# Reading a minibinder interface on a YdhG-like protein

The target, a YdhG-like domain-containing protein from Alphaproteobacteria: MDFATAEQIGAMIEEIVAAAAPSAKGRAMYGGRVFEMEAGNPKTLFAGFFVYDGHASLEFSHGARFEDPAGHLEGKGKHRRHVKLRTAEDVEAKDVAGFMAQAVRLATEPA

The starting design, a 74-residue minibinder: GPEPFEGPLEEDDRVQIRVFRVSDGLSEAQVREIAERDSRDGHPDYRYTVEVFLERDPAGRPIYRAVVTFEPIQ

Here is the predicted structure of the unmutated complex.
């Protein structure tokens, strides 16, 4: 995907994370940007943002546990699910804010 | 070290894009090294090819665009 679209989507995701989890920290990892509830603790990763040639993917560490009545989540991993984002409109249309709120809630629950 | 991301890459995830602003101070060689390290650490079951391009963004600012292509080892 082109630079301007990827930068715009990334900025929207950063704002959504900051609103849902003001104390969470983002950092570069694995060619993308990941978000941890505790800075530098990989066990607290709850989301990651990655850019590919045709789309960006927003990965959710516990996405298999999300409520998703509209069926926006993709992926076949044991725990991880993602949404594919091709335009800035996809961030709202695929309920990224709603999924992020679920991600943060699950990341802050006792084990 | 960090855990790799779970699972195999989907077919439309085989070409990853990273962008670095030249104003951030990294050289082309450093950008290549970062992309190679992240690819090796993040996707250990894949071969990778890294290409780095010096380009301009829509505002005319210089950027490095790193393109990583993944192929399964087996």
């Amino acid at each position: 995907m082109d630079f301007a679209t990827a930068e715009q989507i990334g900025a929207m995701i950063e704002e959504i994370v900051a609103a849902a989890a003001p104390s969470a920290k983002g950092r570069a990892m694995y060619g993308g940007r990941v978000f941890e509830m505790e800075a530098g603790n990989p066990k607290t990763l709850f989301a990651g943002f990655f850019v590919y040639d045709g789309h960006a993917s927003l990965e959710f560490s516990h996405g298999a546990r999300f409520e998703d009545p509209a069926g926006h989540l993709e992926g076949k991993g044991k725990h991880r699910r993602h949404v594919k984002l091709r335009t800035a409109e996809d961030v709202e249309a695929k309920d990224v804010a709603g999924f992020m709120a679920q991600a943060v809630r699950l990341a802050t629950e006792p084990a | 070290g960090p855990e790799p991301f779970e699972g195999p890459l989907e077919e439309d995830d085989r070409v990853q894009i990273r962008v670095f602003r030249v104003s951030d101070g990294l050289s082309e060689a450093q950008v290549r090294e970062i992309a190679e390290r992240d690819s090796r650490d993040g996707h250990p079951d894949y071969r990778y090819t890294v290409e780095v391009f010096l380009e301009r963004d829509p505002a005319g600012r210089p950027i490095y665009r790193a393109v990583v292509t993944f192929e399964p080892i087996q």

At the site, the binder's first strand paired with the backbone of target Val51 and Asp53. The binder's N-terminal loop ran past target Tyr30, Phe50, Arg80, His55 and Lys84, while its helix met the target's Tyr30–Gly31 loop. Its sheet also faced a target helix carrying Phe3 and Glu7.

All structures and binding outcomes here were computed, and none was tested by experiment. Each trial was compared with its parent, the best design up to that point.

## 1. D38E

The D38E variant was predicted to be a much weaker binder than the parent. Asp38, in the binder's helix, had rested against target Tyr30 and Gly31 and hydrogen-bonded to the Gly31 backbone. The variant could not be placed reliably on the target. Glutamate kept the charge but added a methylene, which suggested that reach mattered at this close approach.

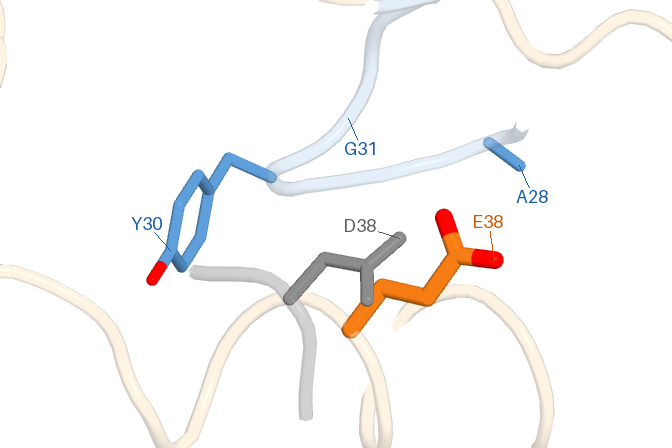
D38E laid onto the parent's pose, with the old side chain gray, the new one orange, and target Ala28, Tyr30 and Gly31 blue. The close-ups each come from a single predicted structure, whose polar contacts are dashed; the text follows the consensus of the predictions, so the two can differ.

## 2. D13L and V19K

With D13L and V19K, the modelled grip loosened sharply, and no dependable pose emerged. Binder Asp13, a loop residue, had touched target Tyr52 and hydrogen-bonded to His55, a bond leucine's side chain could not make. In the first strand, V19K put a charge where valine had met the ring of target Phe3. Either mutation could have been responsible.

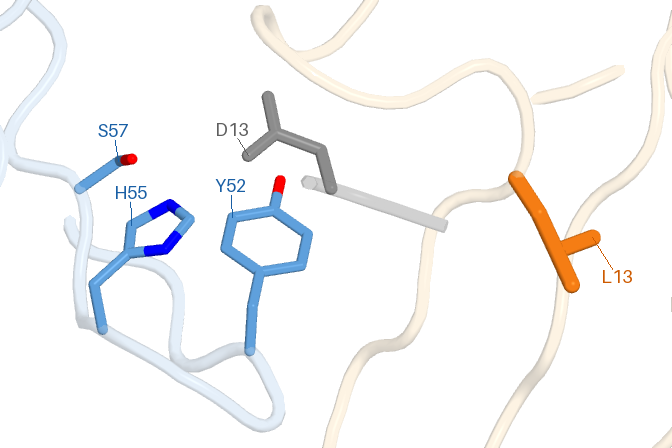
D13L laid onto the parent's pose, near target Tyr52, His55 and Ser57.

## 3. E10D and V15F

The variant carrying E10D and V15F was expected to associate far less readily than the parent. Binder Glu10 had reached from its loop into a salt bridge with target Lys84, and binder Val15 had paired with the backbone of target Asp53. A shorter acid might have fallen short, or a bulky ring crowded the strand, but the pose was too uncertain to say.

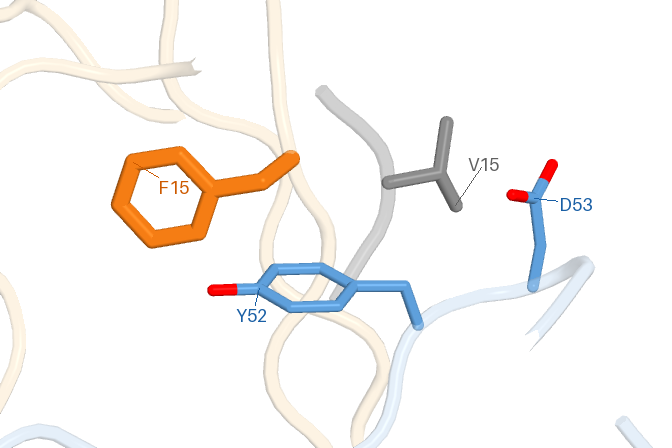
V15F laid onto the parent's pose, beside target Tyr52 and Asp53.

## 4. I17P

I17P gave a far weaker predicted binder, with no trustworthy placement. Ile17, in the binder's first strand, had hydrogen-bonded backbone to backbone with target Val51 and lain against Tyr52 and Asp53. Proline, with no amide hydrogen and a constrained backbone, probably disrupted that strand pairing.

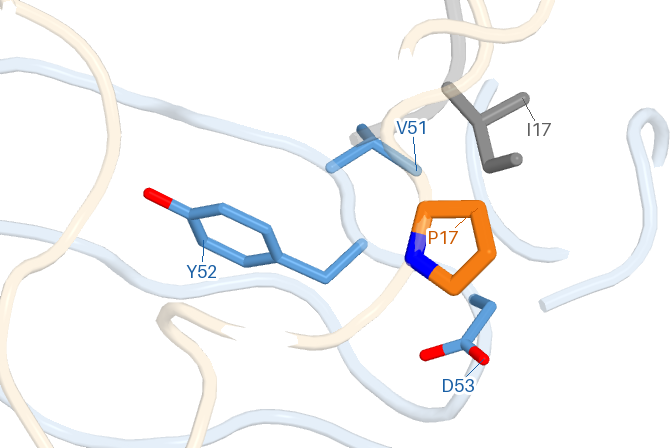
I17P laid onto the parent's pose, alongside target Val51, Tyr52 and Asp53.

## 5. D38N

The computed grip of the D38N variant loosened greatly, and its pose was unresolved. Asparagine roughly preserved the size of the helix residue facing target Tyr30 and Gly31, but its neutral amide was probably a poorer acceptor for the backbone hydrogen bond. Taken with D38E, this implied a need for both short reach and negative charge.

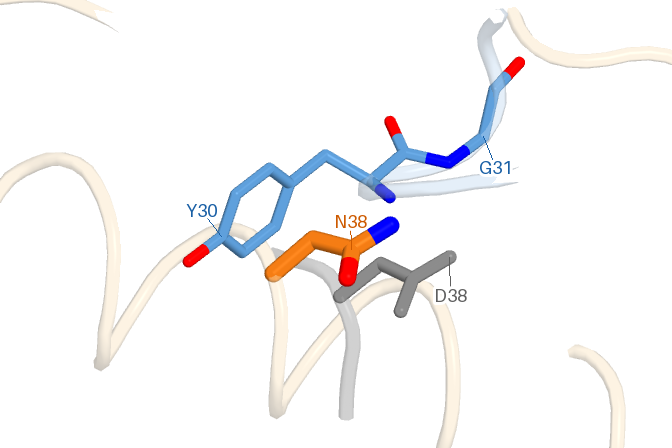
D38N beside target Tyr30 and Gly31.

## 6. F5Y

The F5Y variant was predicted to associate less readily than the parent. In the binder's N-terminal loop, Phe5 had nestled among target Tyr30, Phe50 and Arg80. Tyrosine's hydroxyl may have lacked room or a hydrogen-bond partner there, although no reliable pose was available to check this.

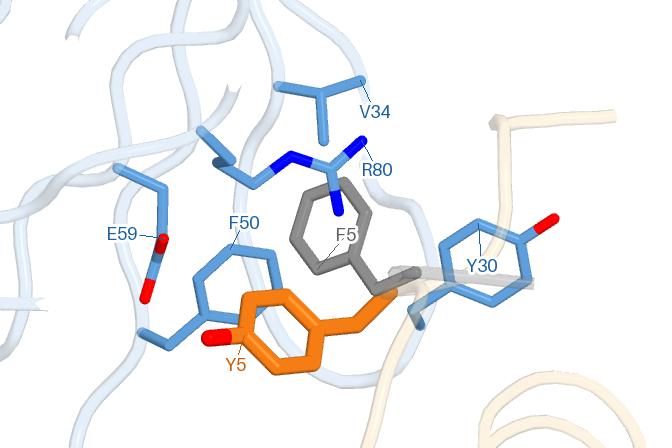
F5Y laid onto the parent's pose, among target Tyr30, Val34, Phe50, Glu59 and Arg80.

## 7. V15L and I17K

Together, V15L and I17K made a weaker predicted binder. The pose shifted along with the first strand's pairing: binder Leu15 had no steady contact, while Lys17 took over the backbone bond to target Asp53 and added a salt bridge to it, abandoning Val51. Binder Pro8 and Phe70 reached target Tyr30, but binder Pro2 lost its contacts. The new salt bridge apparently did not repay the rearrangement.

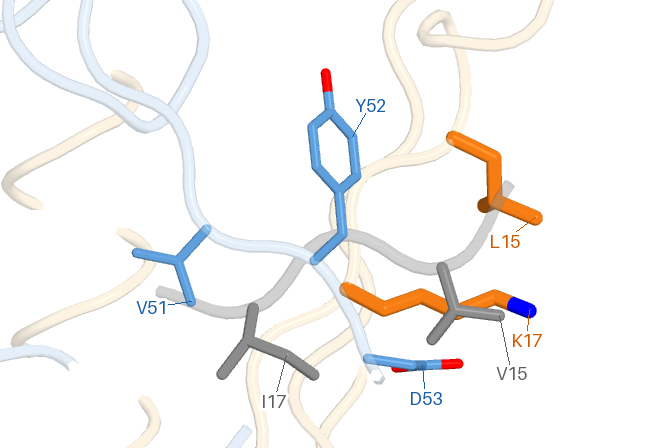
V15L and I17K with target Val51, Tyr52 and Asp53.

## 8. D12Y and D13L

With D12Y and D13L, the predicted grip became much looser, and no pose could be trusted. Binder Asp12 had contacted target His55 and formed a salt bridge with Lys84, while its neighbour Asp13 had hydrogen-bonded to that histidine. Larger, uncharged side chains plausibly suited this polar patch poorly. D13L had again come with a partner, so its own cost was unknown.

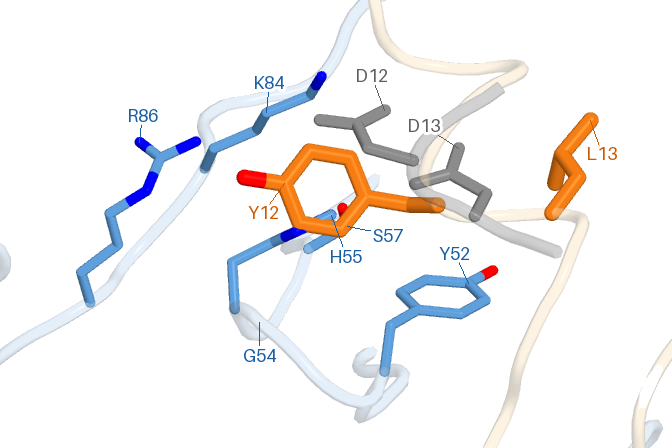
D12Y and D13L laid onto the parent's pose, near target Tyr52, His55, Lys84 and Arg86.

## 9. V19F

The V19F variant was computed to associate more readily, and it replaced the starting design as parent. From the binder's first strand, valine had reached only target Phe3, whereas phenylalanine covered Asp2, Phe3 and Ala6. The larger ring probably buried more of the target's N-terminal helix. Binder Pro4, Arg21 and Pro58 also gained contacts with target Leu45, Phe3 and Ala4, respectively, while binder Pro2 left target Met29.

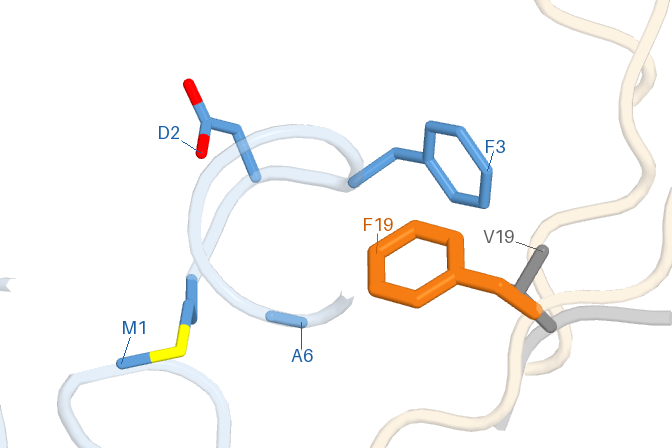
V19F with target Met1, Asp2, Phe3 and Ala6.

## 10. E3P and E6G

E3P and E6G yielded a stronger predicted binder, and both loop mutations were carried forward. In the parent, Glu3 had only grazed target Met29, Tyr30, Pro42 and Leu45, and Pro3 merely brushed target Arg80. Binder position 6 kept its backbone hydrogen bond to Arg80, while binder Phe5 traded target Tyr30 for Ser61. These contacts did not readily explain the gain, which may have reflected a changed loop shape.

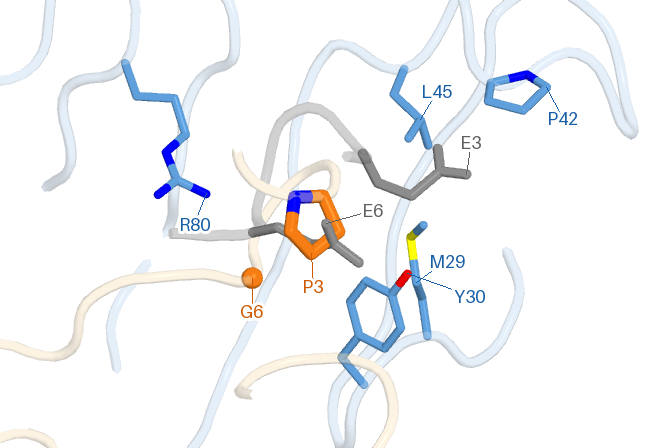
E3P and E6G with target Met29, Tyr30, Pro42, Leu45 and Arg80.

## 11. R21F and I63W

With R21F and I63W, the modelled grip slackened severely. Arg21 and Ile63, in the binder's first and third strands, had both touched target Phe3, and Arg21 had formed a salt bridge with target Glu7. In a shifted pose, Phe21 met target Phe3, Val51 and Gly31, Trp63 found no lasting partner, and binder Glu10 lost its bridge to target Lys84. The extra bulk or the missing charge may have displaced the sheet.

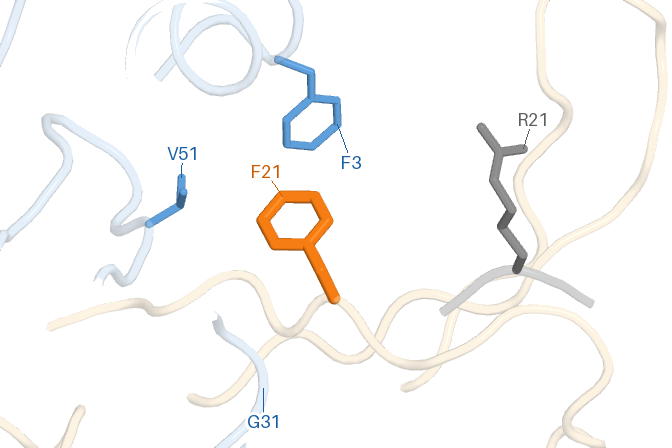
R21F with target Phe3, Gly31 and Val51, the parent laid onto the variant's pose.

## 12. P3T

The P3T variant was expected to associate more readily, and it became the parent. Where binder Pro3 had only skimmed target Arg80, Thr3 both lay against target Tyr30 and hydrogen-bonded to it. Threonine's hydroxyl and methyl groups seemed well matched to tyrosine's mixed polar and nonpolar character.

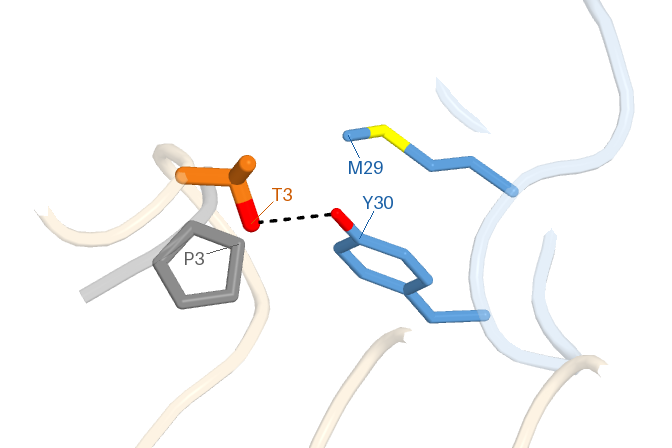
P3T beside target Met29 and Tyr30.

## 13. R65W

R65W was predicted to make a much weaker binder. Arg65, in the binder's third strand, had hydrogen-bonded to the backbone of target Met1, whereas tryptophan made only glancing contact with Asp2 and Phe3. The pose moved, separating binder Gly6 from its bond to target Arg80 and costing binder Gln16 and Asp41 contacts with target Tyr30. A long, flexible donor apparently fitted here better than a rigid ring.

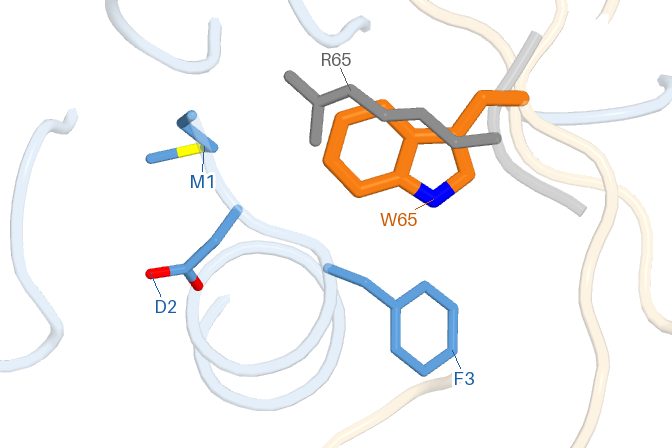
R65W near target Met1, Asp2 and Phe3.

## 14. R18M

The computed grip of the R18M variant neither tightened nor loosened appreciably, so the parent kept Arg18. Both side chains extended from the binder's first strand to lie against target Gly31. This suggested that the contact relied on a long, flexible chain more than on charge.

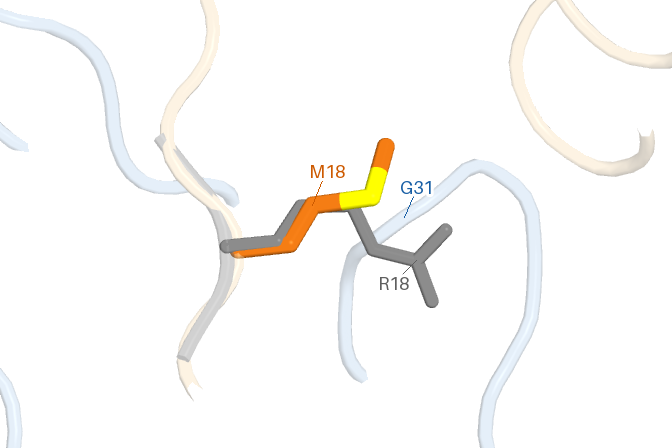
R18M next to target Gly31.

## 15. P4D

The P4D variant was predicted to associate far less readily than the parent. This binder loop position kept its backbone hydrogen bond to target Arg80 but lost its contact with Leu45. Binder Gly6 also lost its bond to Arg80, and binder Asp38 and Asp41 came away from target Tyr30. Proline had probably supplied both a nonpolar partner for leucine and stiffness for the loop.

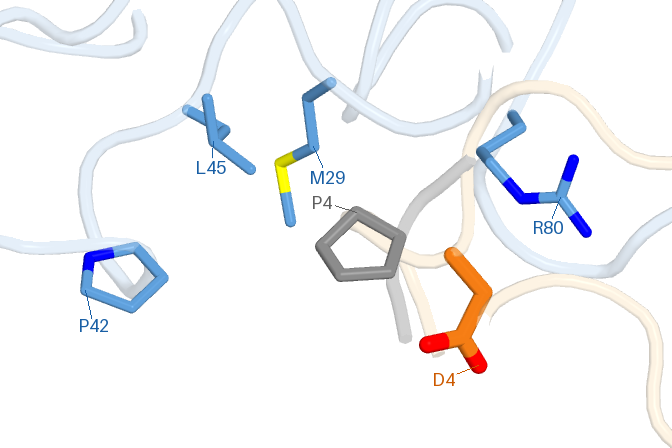
P4D with target Met29, Pro42, Leu45 and Arg80.

## 16. P4S and D12Y

P4S with D12Y produced a far weaker predicted binder, and neither was kept. Binder Ser4, like Asp4, held the backbone bond to target Arg80 but let go of Leu45. Further along the loop, Tyr12 made no steady contact where aspartate had engaged target His55 and Lys84. Binder Gln16 also lost its bond to the backbone of target Tyr30. Both mutations could have contributed.

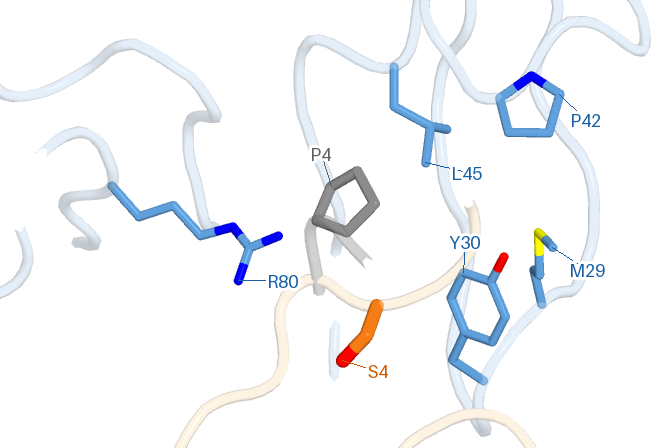
P4S with target Met29, Tyr30, Pro42, Leu45 and Arg80.

## The resulting design and the target's preferences

The best design came from trial 12 and was predicted to bind far better than the start. Its net mutations were E3T (by way of proline), E6G and V19F.

Its sequence: GPTPFGGPLEEDDRVQIRFFRVSDGLSEAQVREIAERDSRDGHPDYRYTVEVFLERDPAGRPIYRAVVTFEPIQ

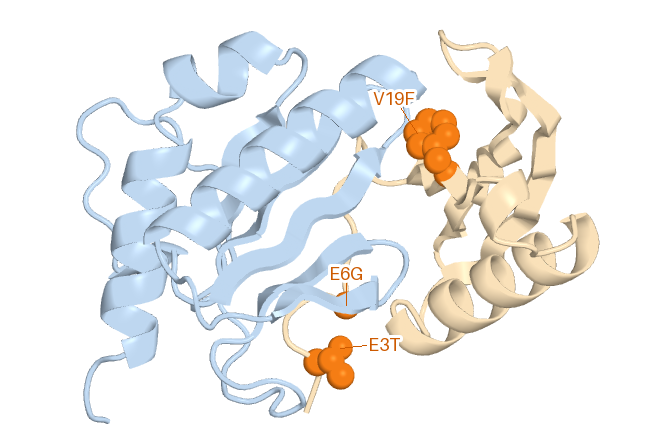
The whole final complex, with the target pale blue, the binder pale orange and the side chains that differ from the start as orange spheres.

The predictions favored nonpolar rings at particular binder positions: Phe19 against target Phe3 and Ala6, Pro4 against target Leu45, and Phe5 in a pocket that included target Val34, Leu45, Ala47 and Phe50. They also favored intact strand pairing with target Val51 and Asp53, supplied by the binder's β-branched Val15 and Ile17.

Among polar binder residues, the models preferred threonine at position 3 for target Tyr30, a short acid at 38 beside the target's Tyr30–Gly31 loop, and arginine at 65 for the target's Met1 backbone. Paired mutations gave less direct support for glycine at 6, for acids at 10, 12 and 13 facing target His55 and Lys84, and for arginine at 21 opposite target Glu7. Position 18 tolerated methionine.

The predictions argued against proline in the pairing strand, a hydroxyl on the binder's Phe5, and small polar replacements for its Pro4. Added aromatic bulk was favored where it extended an existing nonpolar contact with the target's helix and left the pose intact, but every variant that put a ring in place of a salt-bridging or hydrogen-bonding side chain was predicted to bind much more weakly.